Designing a minibinder for a Legionella DUF1311 protein

Let's begin with a tryptophan. It sits on a helix of our target, a DUF1311 domain-containing protein from Legionella, with acidic side chains close by and an aliphatic patch farther along. Our binder is a 69-residue miniprotein with two helices joined by a loop. Every structure and binding effect here is a model prediction, and experiments might show something different.

Here is the target: MINMKLKATLIACLSVLTLSSYANSSENKEVILQQCHDLASTVASLVSSQAKKTCAEKLVIASLHIDTAADWIVEDVHSAAKQELDNAIYSLQYAELNSCNRYIQISHSKLEAQRIKSLL

And here is the starting binder: MREERRRIIALLSFIRTFRRIMRRMYKRAKKLMESSGGDGGLSKEDVQRMMQKSQRGQMEKLFRQKRLN

Structure prediction before any mutation:
Amino acid sequence: MINMKLKATLIACLSVLTLSSYANSSENKEVILQQCHDLASTVASLVSSQAKKTCAEKLVIASLHIDTAADWIVEDVHSAAKQELDNAIYSLQYAELNSCNRYIQISHSKLEAQRIKSLL
Amino acid sequence: MREERRRIIALLSFIRTFRRIMRRMYKRAKKLMESSGGDGGLSKEDVQRMMQKSQRGQMEKLFRQKRLN
Repeated sequence: MINMKLKATLIACLSVLTLSSYANSSENKEVILQQCHDLASTVASLVSSQAKKTCAEKLVIASLHIDTAADWIVEDVHSAAKQELDNAIYSLQYAELNSCNRYIQISHSKLEAQRIKSLL
Repeated sequence: MREERRRIIALLSFIRTFRRIMRRMYKRAKKLMESSGGDGGLSKEDVQRMMQKSQRGQMEKLFRQKRLN
């Protein structure tokens, strides 16, 4: 029975996980920033497939708000970042509900904006 | 007096940050308008509305939190 070596291994693994969590506060910011930039780029890429002018406008506006949210995250002003993401979510919801092309990707982008907001 | 000065300095720092971020948003919007030529008709008015919406929300929250009165 090797329970002493197993216990030492489990303790070491837990210690590594704990240290990773403690060290992740600034790394979480960088991950969130990358997620914002990726999302804004994805939303912007949907614009060219839009036939309706209002759909294109809402997607451009949403993309701009997401990039601006990233700027507020850089400055650690989370309340401003959340407001910008809300503005993006409202624009994406309009596009989602108004027969815009690529609506599945639009809906996914709205959910991703909500998920990023929840991390703030 | 020190506390009052600190509140003023903090407000000025936030306003500088806010102006910088709005300028970046405006530059991104101009780039999109230029590259599109016909980017679904994103208008100057839409950009102004977006900026006003962002400005109003941030300034309102700032005044509530900072209690600048």

That tryptophan is the target's Trp72, and the binder's first helix covers it with Phe14, Phe18 and Ile21. Binder Arg20 pairs with target Glu75, and binder Arg24 and Arg28 with target Asp71. Farther along, binder Ala29, Leu32 and Leu42 rest against the target's Leu64 and Val60. Each mutant carries substitutions made in the running best.

Mutant 1. The short version for Ala29→Glu with Gly40→Arg: predicted binding is worse. On the first helix, Ala29 lay against target Leu64, while glutamate finds no steady partner; a charge probably suits that greasy spot poorly. Arg40, in the loop, only grazes target Gln50. The binder shifts, and its phenylalanines leave target Trp72.

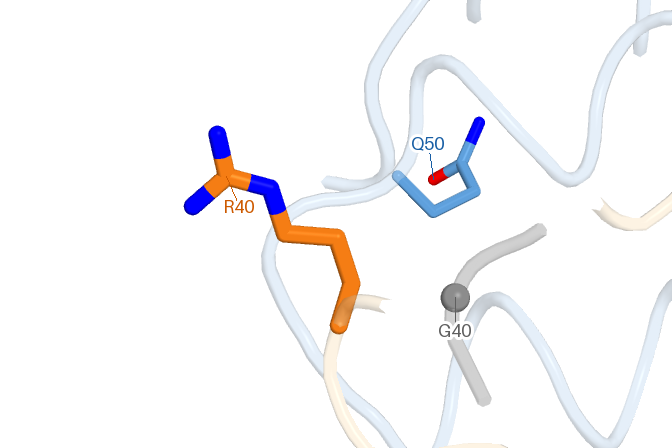
Gly40→Arg near target Gln50, with the old binder overlaid on the new pose; old side chains are gray, new ones orange and target residues blue. Dashes in these pictures mark polar contacts in a single prediction; the text goes by what most predictions agree on, which may be fewer bonds.

Mutant 2. As a result of Arg24→Gln and Asp39→Arg, predicted affinity is neither gained nor lost. The first helix gives up Arg24's salt bridge to target Asp71, while loop position 39, previously almost out of contact, reaches target Ser48. Either that bridge is dispensable or the new contact offsets it.

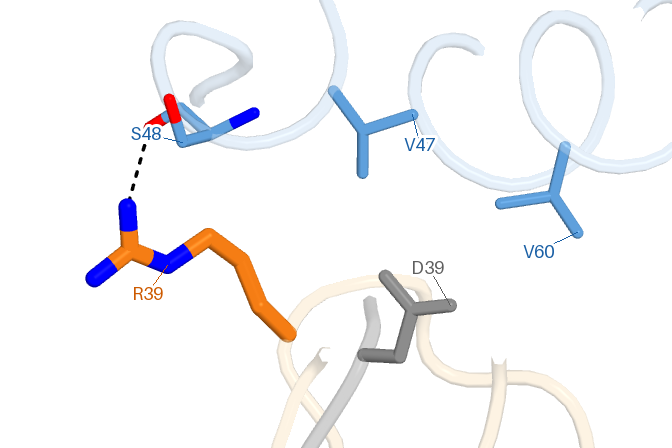
Asp39→Arg with target Val47, Ser48 and Val60.

Mutant 3. Applied to the running best, Phe18→Leu with Asp39→Trp is binding-neutral in the model. Leucine takes over the first helix's contact with target Trp72. In the loop, Trp39 spreads across target Val47, Gln50 through Lys53, and Ala56, and hydrogen-bonds to the Gln50 backbone. So more contact need not mean a better design.

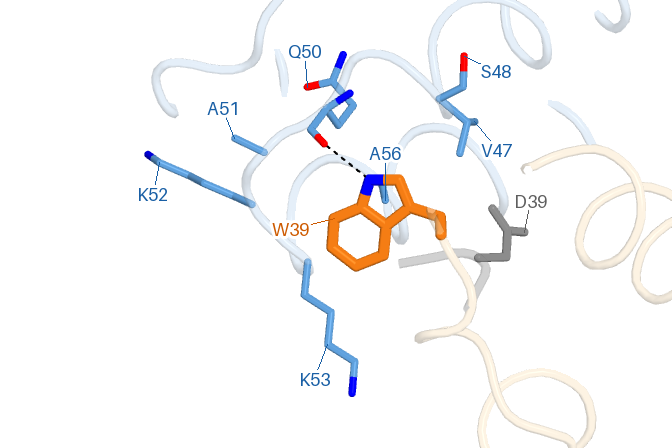
Asp39→Trp with target Val47, Gln50, Lys53 and Ala56.

Mutant 4. Predicted binding for the Met22→Val, Met50→Trp mutant is far weaker than for the running best. Binder Met22, on the first helix, only skimmed target Thr68, Trp72 and Glu84; Met50, on the second, skimmed target Ile61. Now the complex cannot be placed reliably. Tryptophan may be too bulky, but those faint contacts explain little.

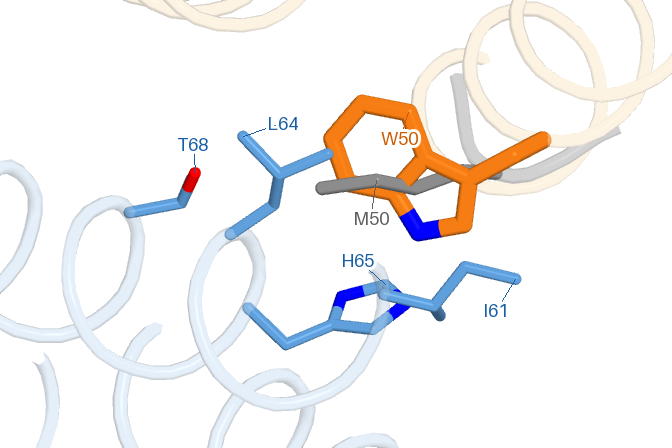
Met50→Trp with target Ile61, Leu64, His65 and Thr68.

Mutant 5. For Arg28→Tyr with Leu42→Ile, the short version is likely much worse binding. Arg28, on the first helix, leaned on target Asp67 and paired with Asp71, while Leu42, in the loop, touched target Val60. No dependable arrangement emerges afterward. Losing a positive charge beside those aspartates is a plausible cause, though the reshaped loop residue could contribute.

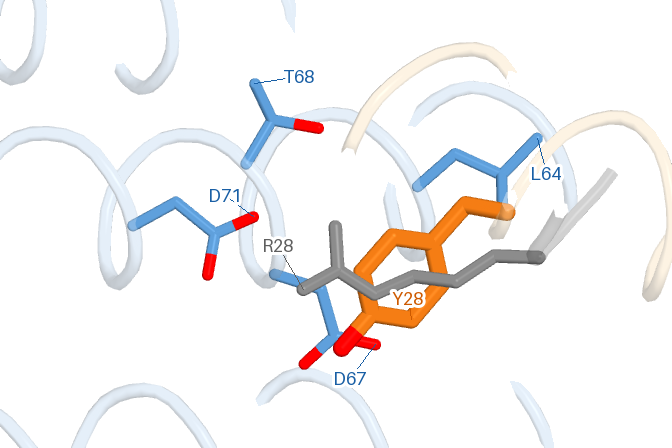
Arg28→Tyr, overlaid on the earlier pose, with target Leu64, Asp67 and Asp71.

Mutant 6. With Leu42→Val and Gln58→Leu, predicted affinity drops. The loop's valine still touches target Val60 and adds Glu57. On the second helix, leucine turns glancing contacts into packing against target Trp72, Ala80 and Gln83. These contacts don't account for the loss, and we stay with the starting design.

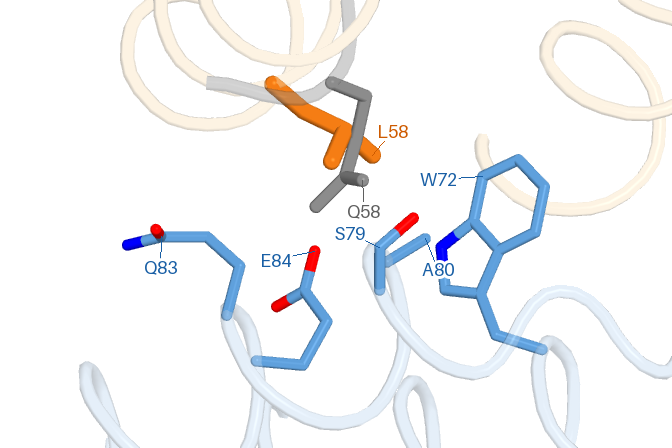
Gln58→Leu with target Trp72, Ala80 and Gln83.

Mutant 7. Applied to the running best, Ser36→Tyr with Gln48→Val is predicted to favor binding. Serine had no steady contact from the first helix; tyrosine's long ring reaches target Val47 and Ser48. Binder position 48 touches nothing consistently either way, although its helix gains contacts with target Val60, His65 and Asn87. Tyrosine is the more visible explanation, but it isn't tested alone. We carry both forward.

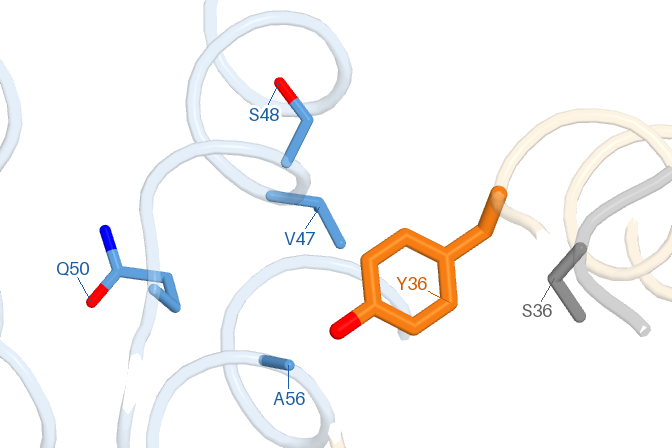
Ser36→Tyr with target Val47 and Ser48.

Mutant 8. Binding strength for the Thr17→Ile, Gln58→Leu mutant seems, by computation, higher than for the running best. Isoleucine keeps the first helix against target Glu75. Binder Gln58, which by now hydrogen-bonds to target Glu84 and the Ala80 backbone, gives way to leucine nestled against Trp72, Ala80 and Gln83. Nonpolar surface near the tryptophan may repay those lost bonds. Notice that this same leucine was in mutant 6, with a different partner and background. Both substitutions stay.

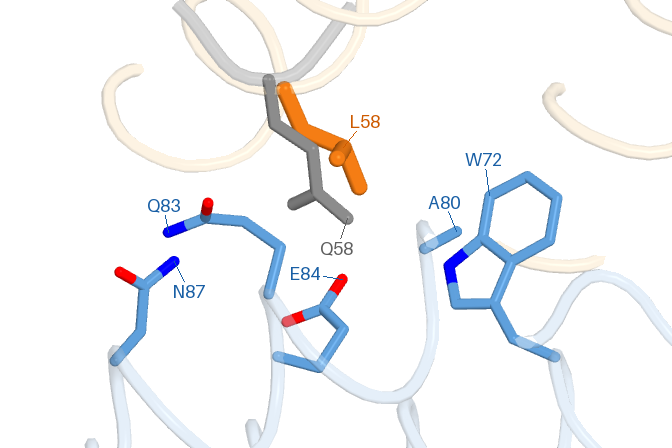
Gln58→Leu with target Trp72, Ala80, Gln83 and Glu84.

Mutant 9. The short version for Leu32→Ala with Leu42→Tyr: a large predicted loss of binding. Leu32, on the first helix, covered target Val60 and Leu64; alanine scarcely reaches Val60. In the loop, tyrosine trades target Ala56 for Lys53, keeping Glu57. Binder Val47 also leaves target Val60, so the aliphatic patch is probably left poorly covered.

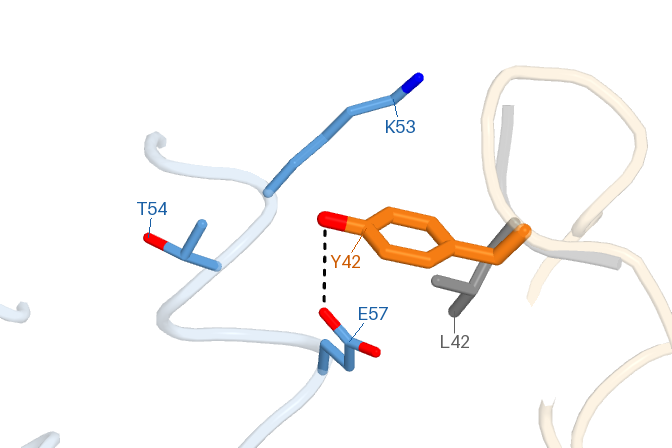
Leu42→Tyr near target Lys53 and Glu57, with the old binder overlaid on the new pose.

Mutant 10. As a result of Arg28→Trp and Ala29→Leu, computed affinity falls sharply, and the model finds no convincing complex. The binder's Arg28 had been bridging to target Asp67 and Asp71, with Ala29 against target Leu64. Again an aromatic ring replaces that charge, and leucine may crowd a space that fits alanine.

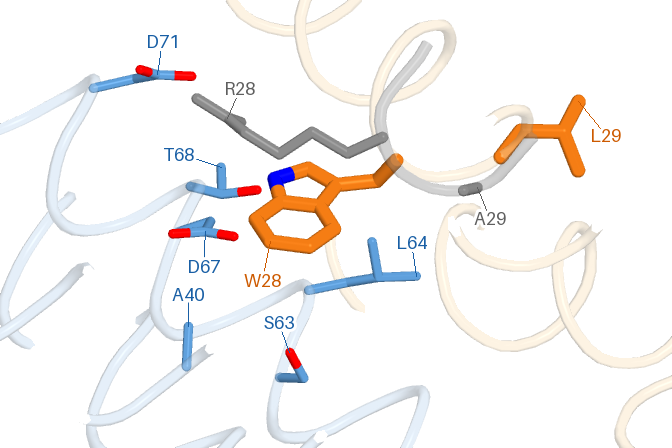
Arg28→Trp and Ala29→Leu, overlaid on the earlier pose, with target Leu64, Asp67 and Asp71.

Mutant 11. Applied to the running best, Val47→Ile with Gln55→Lys strongly disfavors predicted binding. Both sit on the binder's second helix, where valine touched target Val60 and Ile61 and glutamine hydrogen-bonded to target Glu84. Neither replacement holds a steady contact, even lysine with an acid available. Binder Met51 also leaves target Ile61 and Leu64, suggesting a helix that seats less well.

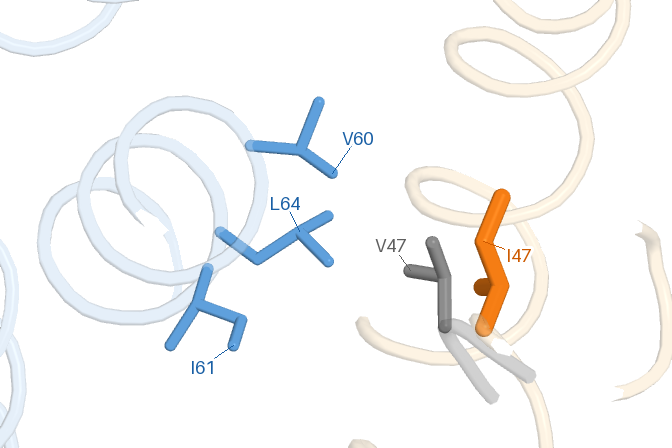
Val47→Ile with target Val60, Ile61 and Leu64.

Mutant 12. Modelled binding for the Gly57→Gln, Leu62→Gln mutant seems stronger than for the running best. On the second helix, Leu62 only brushed target Ser79 and Ala80; glutamine settles against both and hydrogen-bonds to Ser79 and Gln83, suiting this polar edge. Binder position 57 has no steady contact before or after, but replacing glycine may firm up the helix. We keep both.

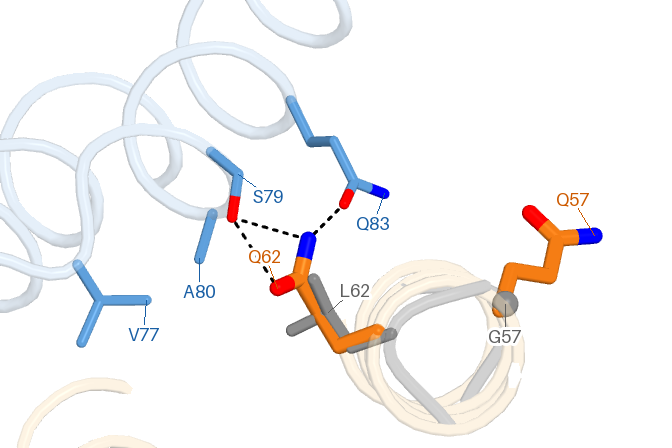
Leu62→Gln and Gly57→Gln with target Ser79, Ala80 and Gln83.

Mutant 13. For Gly40→Asn with Met51→Leu, the short version is likely better binding. The loop's glycine had no steady partner; asparagine hydrogen-bonds to the backbones of target Val47 and Lys53 and touches Ala56. Binder Ser43 gains a backbone hydrogen bond to target Glu57, so the loop looks better anchored. On the second helix, Leu51 keeps target Ile61 and Leu64 but releases His65, which binder Met25 picks up. Both go forward.

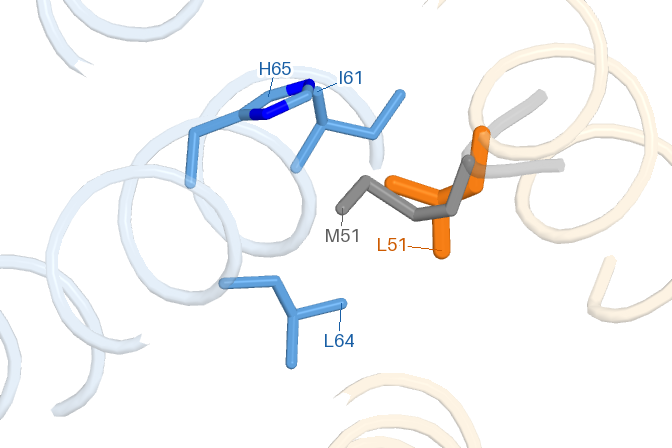
Met51→Leu with target Ile61, Leu64 and His65.

Mutant 14. With Leu42→Val and Ser54→His, much of the predicted affinity is lost. Leu42 held the loop against target Ala56, Glu57 and Val60; valine makes no lasting contact. On the second helix, histidine keeps serine's hydrogen bond to target His65 and adds Ile61. But the binder shifts, breaking its Arg28 bridge to target Asp71. Either substitution could be responsible.

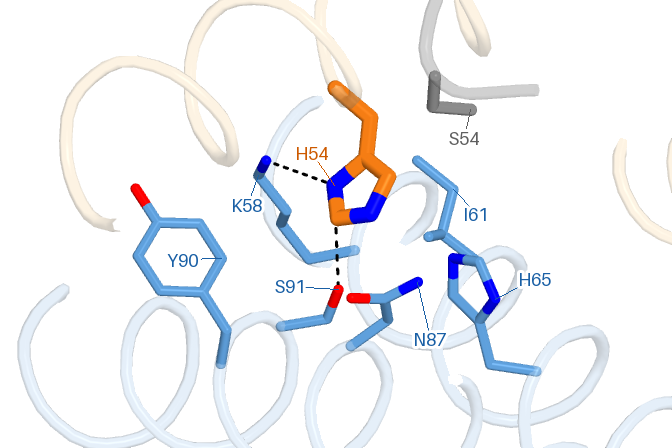
Ser54→His near target Ile61 and His65, with the old binder overlaid on the new pose.

Mutant 15. Applied to the running best, Met25→Gln with Ser54→His is expected to weaken binding greatly. Binder Met25 lay against target Leu64 and His65, and Ser54 bonded to His65. Both replacements hydrogen-bond to target Thr68 instead, with histidine also against Leu64 and His65. The binder moves, and its Ala29 and Leu32 leave the aliphatic patch. Both His54 mutants shift, hinting that this position has little room.

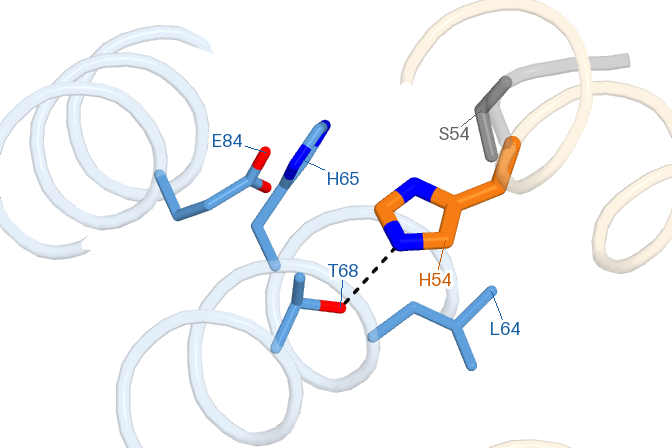
Ser54→His near target Leu64, His65 and Thr68, with the old binder overlaid on the new pose.

Mutant 16. Predicted binding strength for the Arg24→Asn, Leu32→Met mutant is about level with the running best. The first helix again loses Arg24's bridge to target Asp71. Methionine preserves leucine's contacts with target Ala44, Val60 and Leu64 and adds Ser63, so a similarly sized hydrophobe seems acceptable. We keep neither.

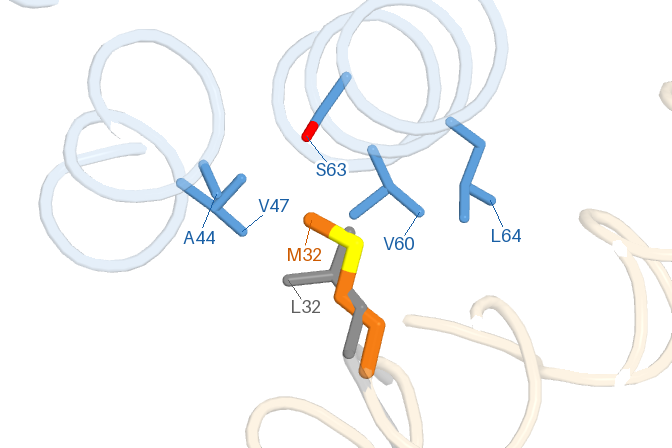
Leu32→Met with target Ala44, Val60, Ser63 and Leu64.

That leaves mutant 13 as the overall best, with a confidently modelled interface and predicted binding far better than the start. It carries Thr17→Ile, Ser36→Tyr, Gly40→Asn, Gln48→Val, Met51→Leu, Gly57→Gln, Gln58→Leu and Leu62→Gln.

Here is its sequence: MREERRRIIALLSFIRIFRRIMRRMYKRAKKLMESYGGDNGLSKEDVVRMLQKSQRQLMEKQFRQKRLN

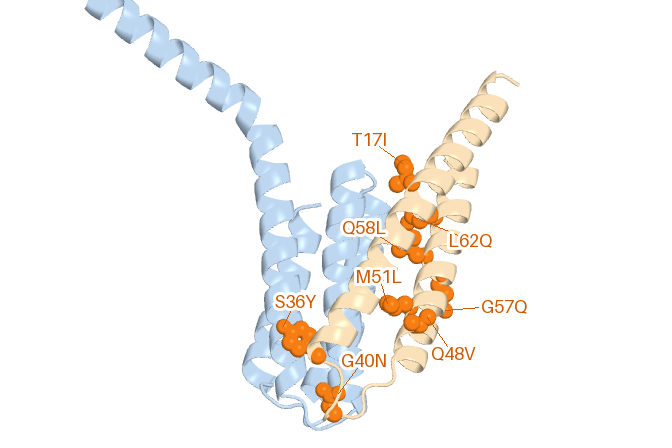
The final complex, with the target pale blue, the binder pale orange and side chains that differ from the start as orange spheres.

So what does this target want? Remembering that substitutions came in pairs, the predictions favor nonpolar cover for its Trp72, from binder positions 14, 17, 18 and 21, with Leu58 nearby. They favor substantial hydrophobes at binder positions 25, 32, 42 and 51, over the target's Val60, Ile61 and Leu64. Facing the target's acids, binder Arg28 appears more important than Arg24. Around the edges, they favor binder Tyr36 against target Val47 and Ser48, Asn40 bonding to target backbone, and Gln62 bonding to target Ser79 and Gln83.

As for what to avoid in the binder, the predictions argue against aromatics at 28, bulk or charge at 29, alanine at 32 and histidine at 54. They also favor leaving its Leu42, Val47, Met50 and Gln55 alone, since every mutant that changed one of them fared worse.